A tryptophan in a loop of the target, a bacterial AAA family ATPase, marked the binding site, alongside loop prolines and glycines and a nearby helix. Variants of a 94-residue minibinder were ranked against this site, each compared with the running best. All structures and outcomes were computed, and none was confirmed by experiment.

Target sequence: MNQGRIIVITGSPGTGKTTTASIVAKESNMDKSVHMHTDDFFHYLSKGAIPPHLPESNEQNLVVIEAFLEAAKRYARGGYDVIVDGIVGPWFLEPWKALAQEDYEVHYIVLRASMEIRLRSKLKSVLIVQYLKILYNRN

Starting binder sequence: MSAKDYIKMVVRKELKKAKKAYPDDLKEQVILLVLLFWNAIGDYIEEEGVDTPEFISLAQKAFFGQFVLLKKAEKGEKYDIDKEVKKKVLKRLD

Computed backbone of the complex, before any changes:
């Protein structure tokens, strides 16, 4: 059974990442796929939840992200294309790079627009997205 | 220049651009500010190879402050963006 991929689709709010991730998951060329939202794992916290933007949440946030990564790895080992949708800024890359070192196929896609492109669109909710290079390490 | 001063400079610079681009639309100002901040920090990290824990922590803190302001604007809340960015983003880096 071929291992699935882990495809992170991220970007600044308003860049269309959730819609893009849904399409990528539905159009996967693998037999099965899953669309995972990083926010869902924070929402599962029932008691003792700390707003993730507070300094005292750092330990919590690590646990939540690690649990999320373990779930993504398990789907990938099960042969699912794993499409990750979330706010994974450039300040959060290390956990995903570590997955690539663990023999998982990891793609990191940032949906971006330049200020010029956004201003020229005249549509507030539409961004012209530039695909950035994905760090992919199979060795 | 310290990581704190650099990040504050980026926030101030991109806020001026966002206000000029959307002078009458608070929600669009904040969306553009966050976009430009993300772009600037991402470019700096890639270009300079900077990923020190201090820099990463401050960038994340600044992003979260902006994200709170974005969520407020999405709910239709009106506020003085200069005052709130100073309070919720810049001061939090101190």
């Amino acid at each position: 059974m071929n291992q699935g991929r882990i495809i992170v689709i991220t970007g600044s709010p308003g860049t269309g990442k959730t819609t893009t991730a849904s399409i990528v998951a539905k159009e996967s060329n693998m037999d099965k796929s899953v669309h995972m939202h990083t926010d869902d794992f924070f929402h599962y916290l029932s008691k003792g939840a700390i707003p993730p933007h507070l300094p005292e949440s750092n330990e919590q946030n690590l646990v939540v992200i690690e649990a999320f990564l373990e779930a993504a790895k398990r789907y990938a080992r099960g042969g699912y294309d794993v499409i990750v949708d979330g706010i994974v800024g450039p300040w959060f890359l290390e956990p995903w790079k570590a997955l690539a070192q663990e023999d998982y196929e990891v793609h990191y896609i940032v949906l971006r627009a330049s200020m010029e492109i956004r201003l020229r669109s005249k549509l507030k909710s539409v961004l012209i997205v530039q695909y950035l290079k994905i760090l992919y390490n199979r060795n | 220049m310290s990581a704190k001063d650099y990040i504050k400079m980026v926030v101030r610079k991109e806020l001026k651009k966002a206000k000029k681009a959307y002078p009458d639309d608070l929600k669009e100002q904040v969306i553009l500010l966050v976009l430009l901040f993300w772009n600037a920090i991402g470019d700096y990290i890639e270009e300079e190879g900077v990923d020190t824990p201090e820099f990463i922590s401050l960038a994340q803190k600044a992003f979260f402050g902006q994200f709170v302001l974005l969520k407020k604007a999405e709910k239709g809340e009106k506020y003085d963006i200069d005052k709130e960015v100073k309070k919720k983003v810049l001061k939090r880096l101190d």

The binder's second and third helices initially surrounded target Trp91 and met the loop containing target Ser12 and Pro13. All mutations were in the binder.

## Design 1: Leu36Ser

According to the prediction, the Leu36Ser variant bound worse than the starting design, which was retained. Leu36, in helix 2, had rested against target Met115, whereas the serine variant could not be placed reliably. A small polar side chain probably could not replace this hydrophobic contact.

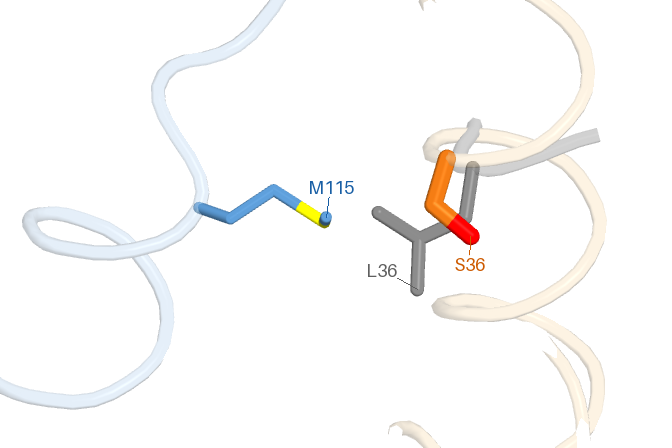
Leu36Ser beside target Met115, with the old side chain in gray, the new one in orange and the target residue in blue. These views use one predicted model apiece and draw its polar contacts as dashes; the text counts only contacts that most of the models share.

## Design 2: Gly42Ala

Gly42Ala moved predicted binding sharply upward and became the running best. In helix 2, glycine had only grazed target Pro90, and alanine lightly touched target Arg112 too. Binder Gln60 gained a hydrogen bond to the target Trp91 backbone and binder Phe63 reached target Phe92, while binder Phe67 left target Pro13. Alanine may have steadied the helix, since its own contacts hardly explained so large a gain.

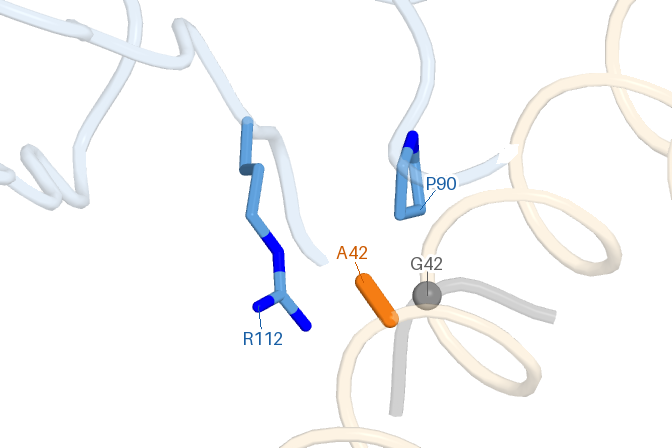
Gly42Ala with target Pro90 and Arg112.

## Design 3: Phe63Trp

In the modelled complex, Phe63Trp bound about as favorably as the running best and was not adopted. Tryptophan kept this helix 3 position's contacts with target Ile87, Trp91 and Phe92 and added Pro13, suggesting that either aromatic side chain covered the hydrophobic patch adequately.

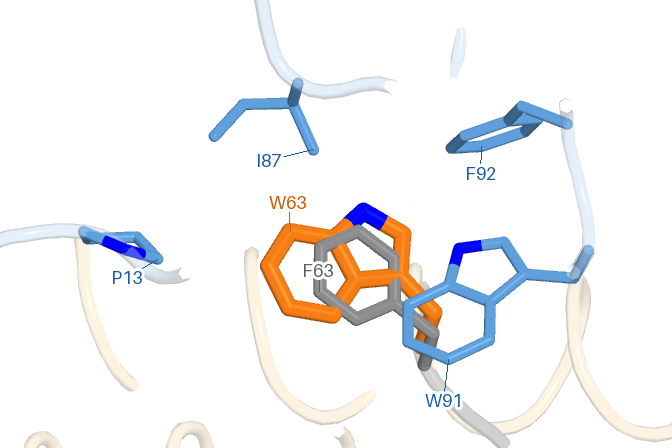
Phe63Trp with target Pro13, Ile87, Trp91 and Phe92.

## Design 4: Phe63Ile

Phe63Ile was predicted to be strongly affinity-lowering and was discarded. No dependable binding arrangement emerged. Although hydrophobic, isoleucine presumably lacked the reach and flat face with which phenylalanine had met target Ile87, Trp91 and Phe92.

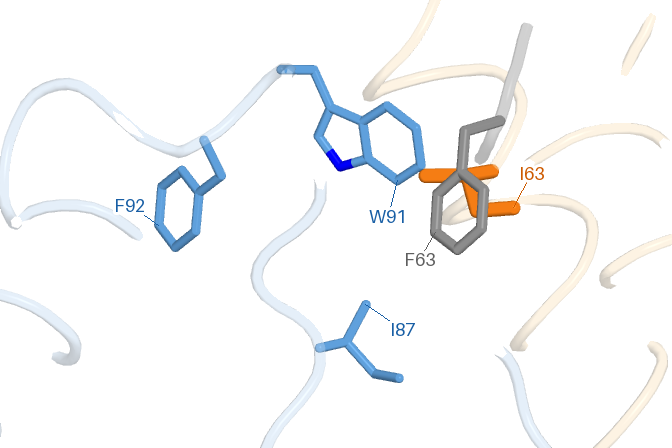
Phe63Ile with target Ile87, Trp91 and Phe92.

## Design 5: Trp38Asp

With Trp38Asp, the modelled complex seemed far more loosely bound, so tryptophan stayed. From helix 2, it had touched target Thr10 to Ser12, Ile87 to Trp91, and Val110. The variant's placement was uncertain, but a short, charged aspartate would probably have left this largely nonpolar pocket unfilled.

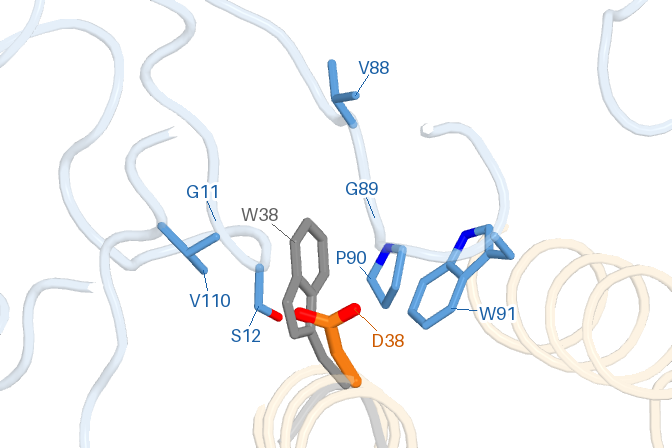
Trp38Asp laid onto the earlier design's pose, with target residues including Ser12, Pro90, Trp91 and Val110.

## Design 6: Val34Met

The Val34Met variant was predicted to bind better than the running best and replaced it. Both side chains lay against target Pro13 from helix 2, while binder Phe64 lost contact with target Pro52. Flexible methionine may have fitted the proline ring more closely, though it gained no new partner.

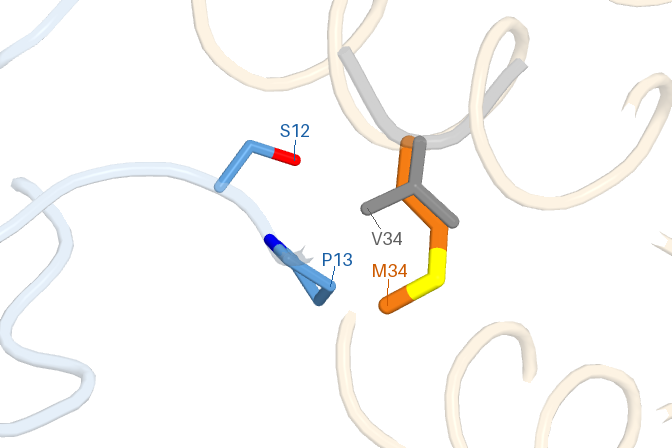
Val34Met with target Ser12 and Pro13.

## Design 7: Leu35Gly and Ile56Asn

Together, Leu35Gly and Ile56Asn shifted computed binding upward, and both were carried forward. Leu35, in helix 2, had contacted target Ser12 and Arg118, with a backbone hydrogen bond to the serine; glycine merely brushed target Ser12 and Ala113. Position 56, in helix 3, stayed against target Trp91.

Binder Ala42 settled onto target Pro90, and binder Asp51 formed a salt bridge with target Lys97. Binder Ala21 and Tyr22 left target Leu119, and binder Gln60 left target Phe92. The binder may have shifted its seating, but neither mutation could be credited alone.

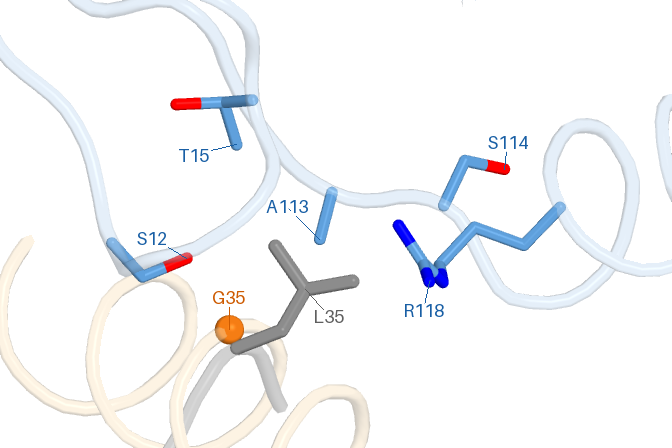
Leu35Gly with target residues including Ser12, Ala113 and Arg118.

## Design 8: Ala21Met

In simulations, Ala21Met was computed to bind about as favorably as the running best and was not kept. Methionine reached target Met115 from helix 1, where alanine had lacked a stable partner, and binder Arg92 gained a hydrogen bond to the target His53 backbone. These contacts apparently added little.

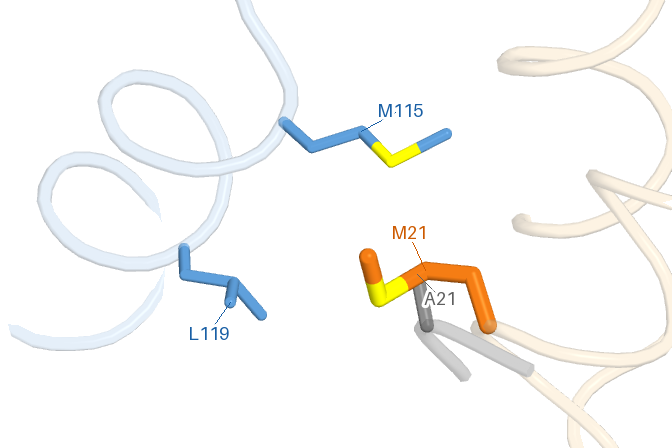
Ala21Met with target Met115 and Leu119.

## Design 9: Asn56Glu and Ala59Leu

The combination of Asn56Glu and Ala59Leu was computed to be affinity-lowering and was dropped. Both helix 3 positions still met target Trp91, and leucine added target Pro90. However, binder Phe37 and Trp38 lost target Trp91, and Trp38 also lost target Thr10. Crowding by leucine was plausible, but could not be separated from the effect of glutamate's charge.

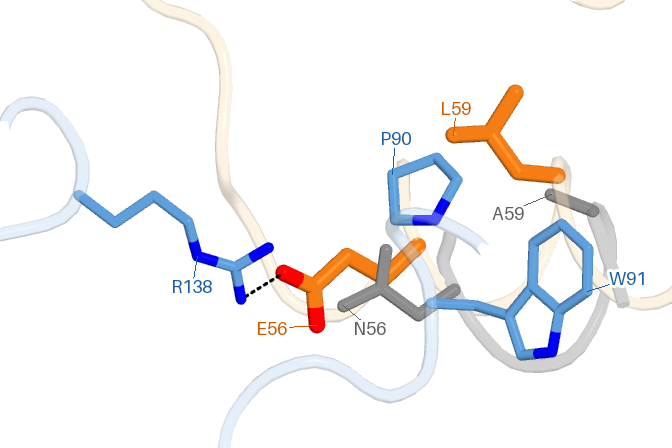
Asn56Glu and Ala59Leu with target Pro90, Trp91 and Arg138.

## Design 10: Ile45Met

With Ile45Met, the predicted complex seemed more tightly bound, giving a new running best. Isoleucine in helix 2 had contacted target Pro90, whereas methionine also reached target Trp91. Binder Phe63 additionally met target Ser12. The longer, unbranched side chain probably covered the proline and tryptophan rings more fully.

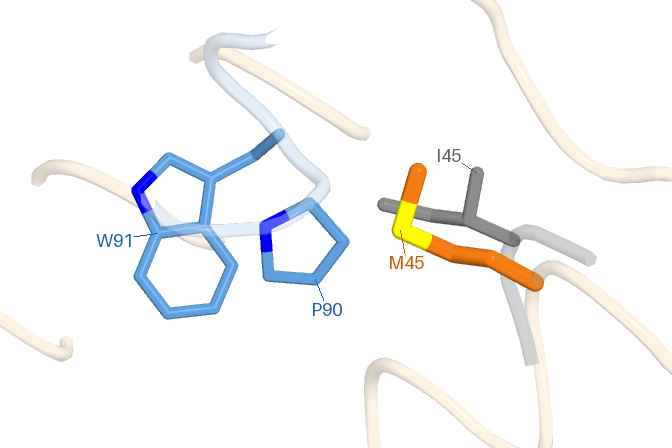
Ile45Met with target Pro90 and Trp91.

## Design 11: Glu14Asn and Phe64Asn

According to the prediction, the variant carrying Glu14Asn and Phe64Asn bound much like the running best, which stood. Binder position 14 had no persistent target contact either way. Position 64, in helix 3, kept target His53 but lost Pro52. Hydrogen bonds from binder Asn39 to target Arg112 and binder Gln60 to target Trp91 may have offset this loss and the departure of binder Phe63 from target Ser12.

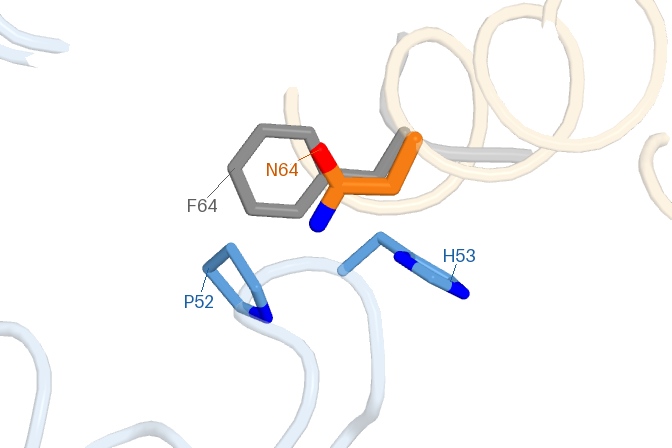
Phe64Asn with target Pro52 and His53.

## Design 12: Ala42Gly

Ala42Gly moved predicted binding in neither direction, and alanine was retained. Contact with target Pro90 became marginal, while binder Phe63 and Phe64 lost target Ser12 and Pro52, respectively. Alanine's earlier advantage seemed to depend on context, perhaps because the intervening mutations now supported the interface.

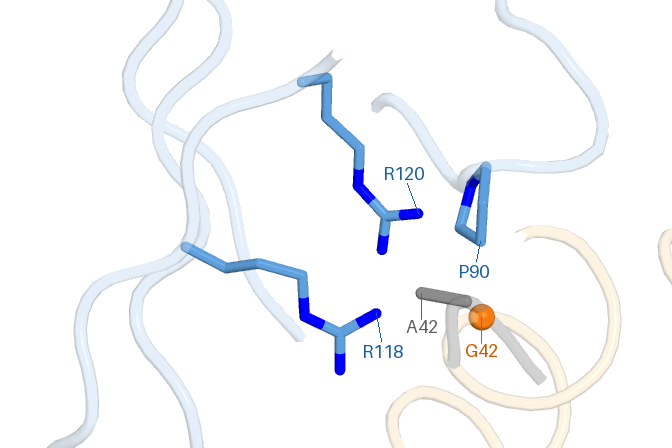
Ala42Gly with target Pro90, Arg118 and Arg120.

## Design 13: Met34His

In simulations, Met34His was predicted to bind less favorably than the running best and was rejected. Histidine still touched target Pro13, although binder Phe63 lost target Ser12. Its rigid, polar ring probably suited the nonpolar proline less well than methionine did.

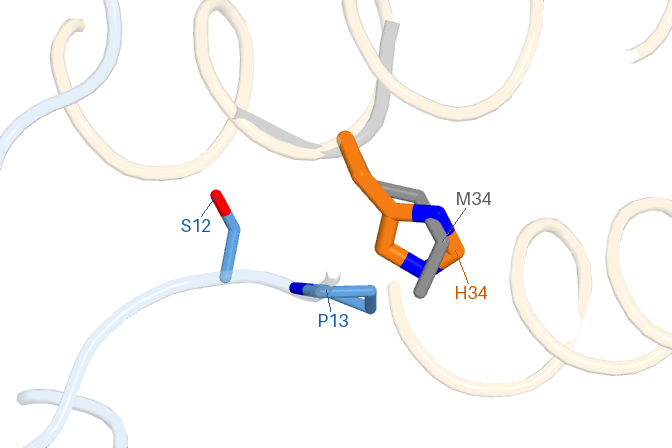
Met34His with target Ser12 and Pro13.

## Design 14: Glu28Lys

Glu28Lys was predicted to be affinity-preserving and was not adopted. The helix 2 salt bridge to target Arg118 disappeared, and lysine found no lasting partner. Binder Phe63 and Phe64 also lost target Ser12 and Pro52, respectively. The ion pair appeared dispensable, as is common where water competes for charges.

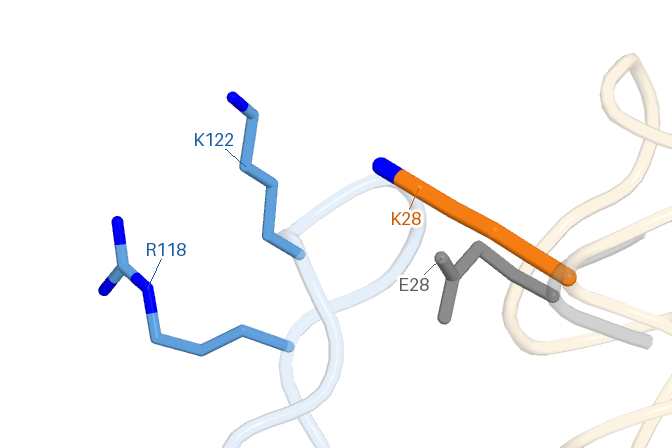
Glu28Lys with target Arg118 and Lys122.

## Design 15: Asn56Asp

With Asn56Asp, the modelled complex seemed about as tightly bound, and asparagine stayed. The similarly sized aspartate remained against target Trp91, while binder Phe63 lost target Ser12. A negative charge on a short side chain thus appeared tolerable here.

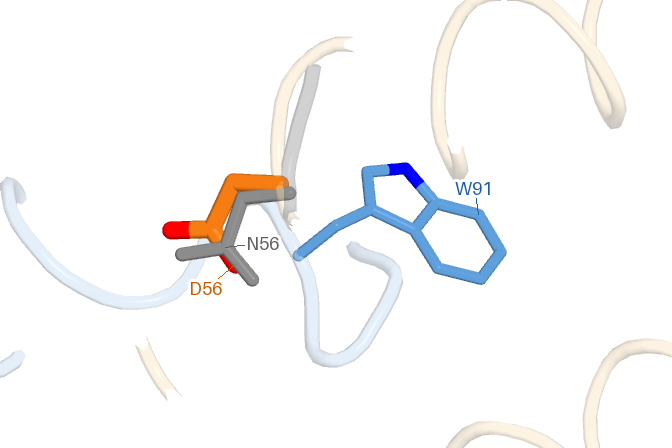
Asn56Asp with target Trp91.

## Design 16: Lys83Glu

The Lys83Glu variant was predicted to bind much like the running best and was set aside. Neither residue engaged the target from helix 4, which probably explained the indifference to charge. Binder Phe63 and Phe64 again lost target Ser12 and Pro52 without evident cost.

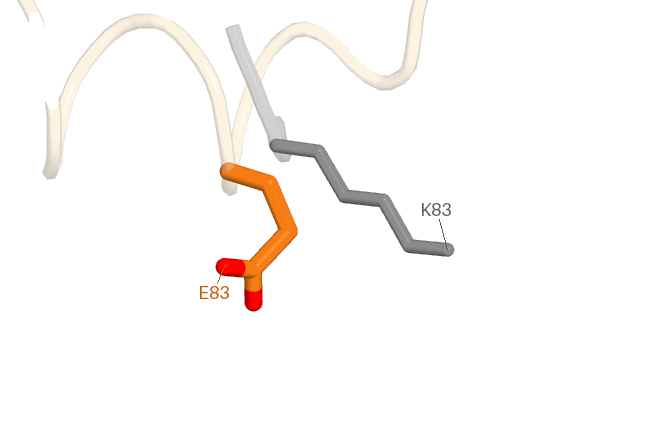
Lys83Glu, with no target residue close enough to be drawn.

## Design 17: Trp38Met

Trp38Met sent computed binding steeply downward and was discarded. Methionine kept target Gly11, Ser12 and Trp91 but lost Thr10, Val88, Gly89, Pro90 and Val110. A backbone hydrogen bond from binder Gly35 to target Ser12 did not compensate. Taken with Trp38Asp, this suggested that the pocket needed the broad indole ring, beyond hydrophobicity alone.

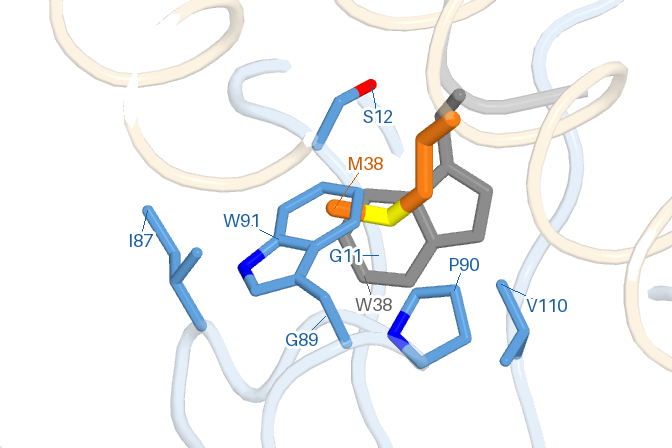
Trp38Met with target residues including Gly11, Ser12, Pro90, Trp91 and Val110.

## Design 18: Ile41Val

In the computed complex, Ile41Val bound about as favorably as the running best, which was kept. Valine in helix 2 still reached target Trp91, so isoleucine's extra carbon seemed unnecessary.

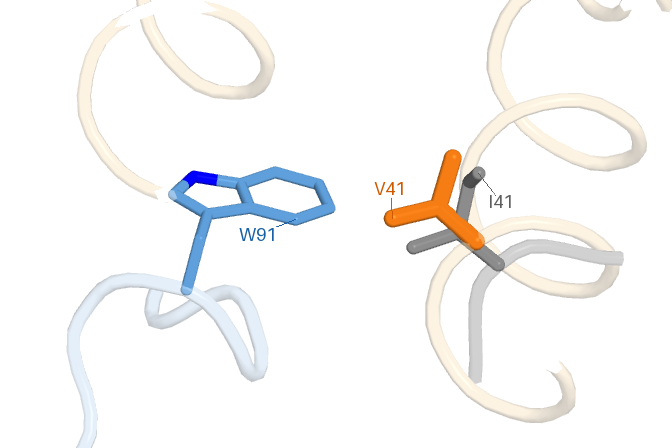
Ile41Val with target Trp91.

## Design 19: Tyr22Phe

Tyr22Phe was computed to be affinity-preserving and was not carried forward. This loop tyrosine had skimmed target Arg118 and Leu119; phenylalanine lay against both and target Lys122, while binder Ala21 met target Met115. Removing the hydroxyl may have allowed closer packing, but with no apparent benefit.

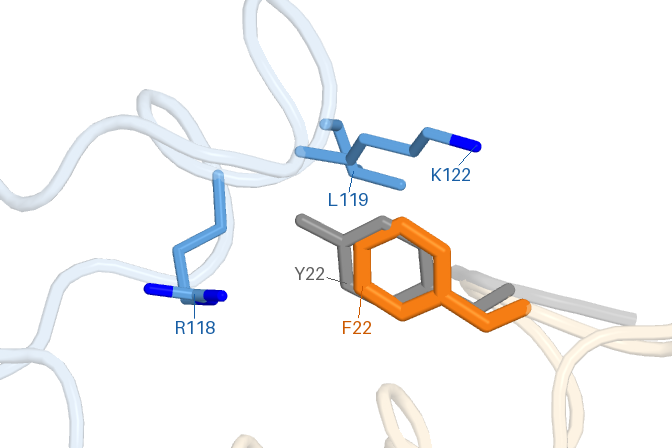
Tyr22Phe with target Arg118, Leu119 and Lys122.

## The resulting binder and its site

Design 10 was the overall best, combining Val34Met, Leu35Gly, Gly42Ala, Ile45Met and Ile56Asn. It was predicted to bind far better than the start, with a confidently modelled interface.

Final binder sequence: MSAKDYIKMVVRKELKKAKKAYPDDLKEQVILLMGLFWNAIADYMEEEGVDTPEFNSLAQKAFFGQFVLLKKAEKGEKYDIDKEVKKKVLKRLD

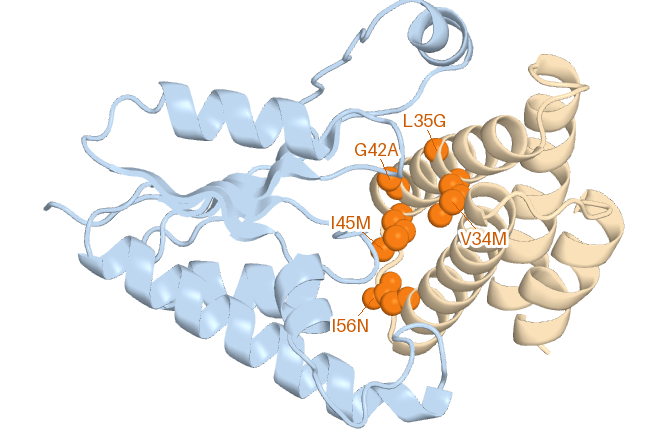
The whole final complex, with the target in pale blue, the binder in pale orange and side chains differing from the start as orange spheres.

The predictions favored an interface carried by binder helices 2 and 3, with tryptophan at position 38 between the target's Ser12 and Trp91 loops, and an aromatic residue at 63 against target Ile87 and Trp91. They preferred methionine at binder position 34, over target Pro13, and at 45, over target Pro90 and Trp91. Valine or isoleucine served at binder position 41, and asparagine or aspartate at 56. Alanine at 42 helped in one background, and glycine at 35 was favored jointly with asparagine at 56.

The predictions argued against smaller, nonaromatic residues at binder positions 38 and 63, serine for leucine at 36, histidine at 34, and glutamate at 56 paired with leucine at 59. Charge reversals at 28 and 83, and added packing from 21 or 22 onto the target helix, offered no expected gain.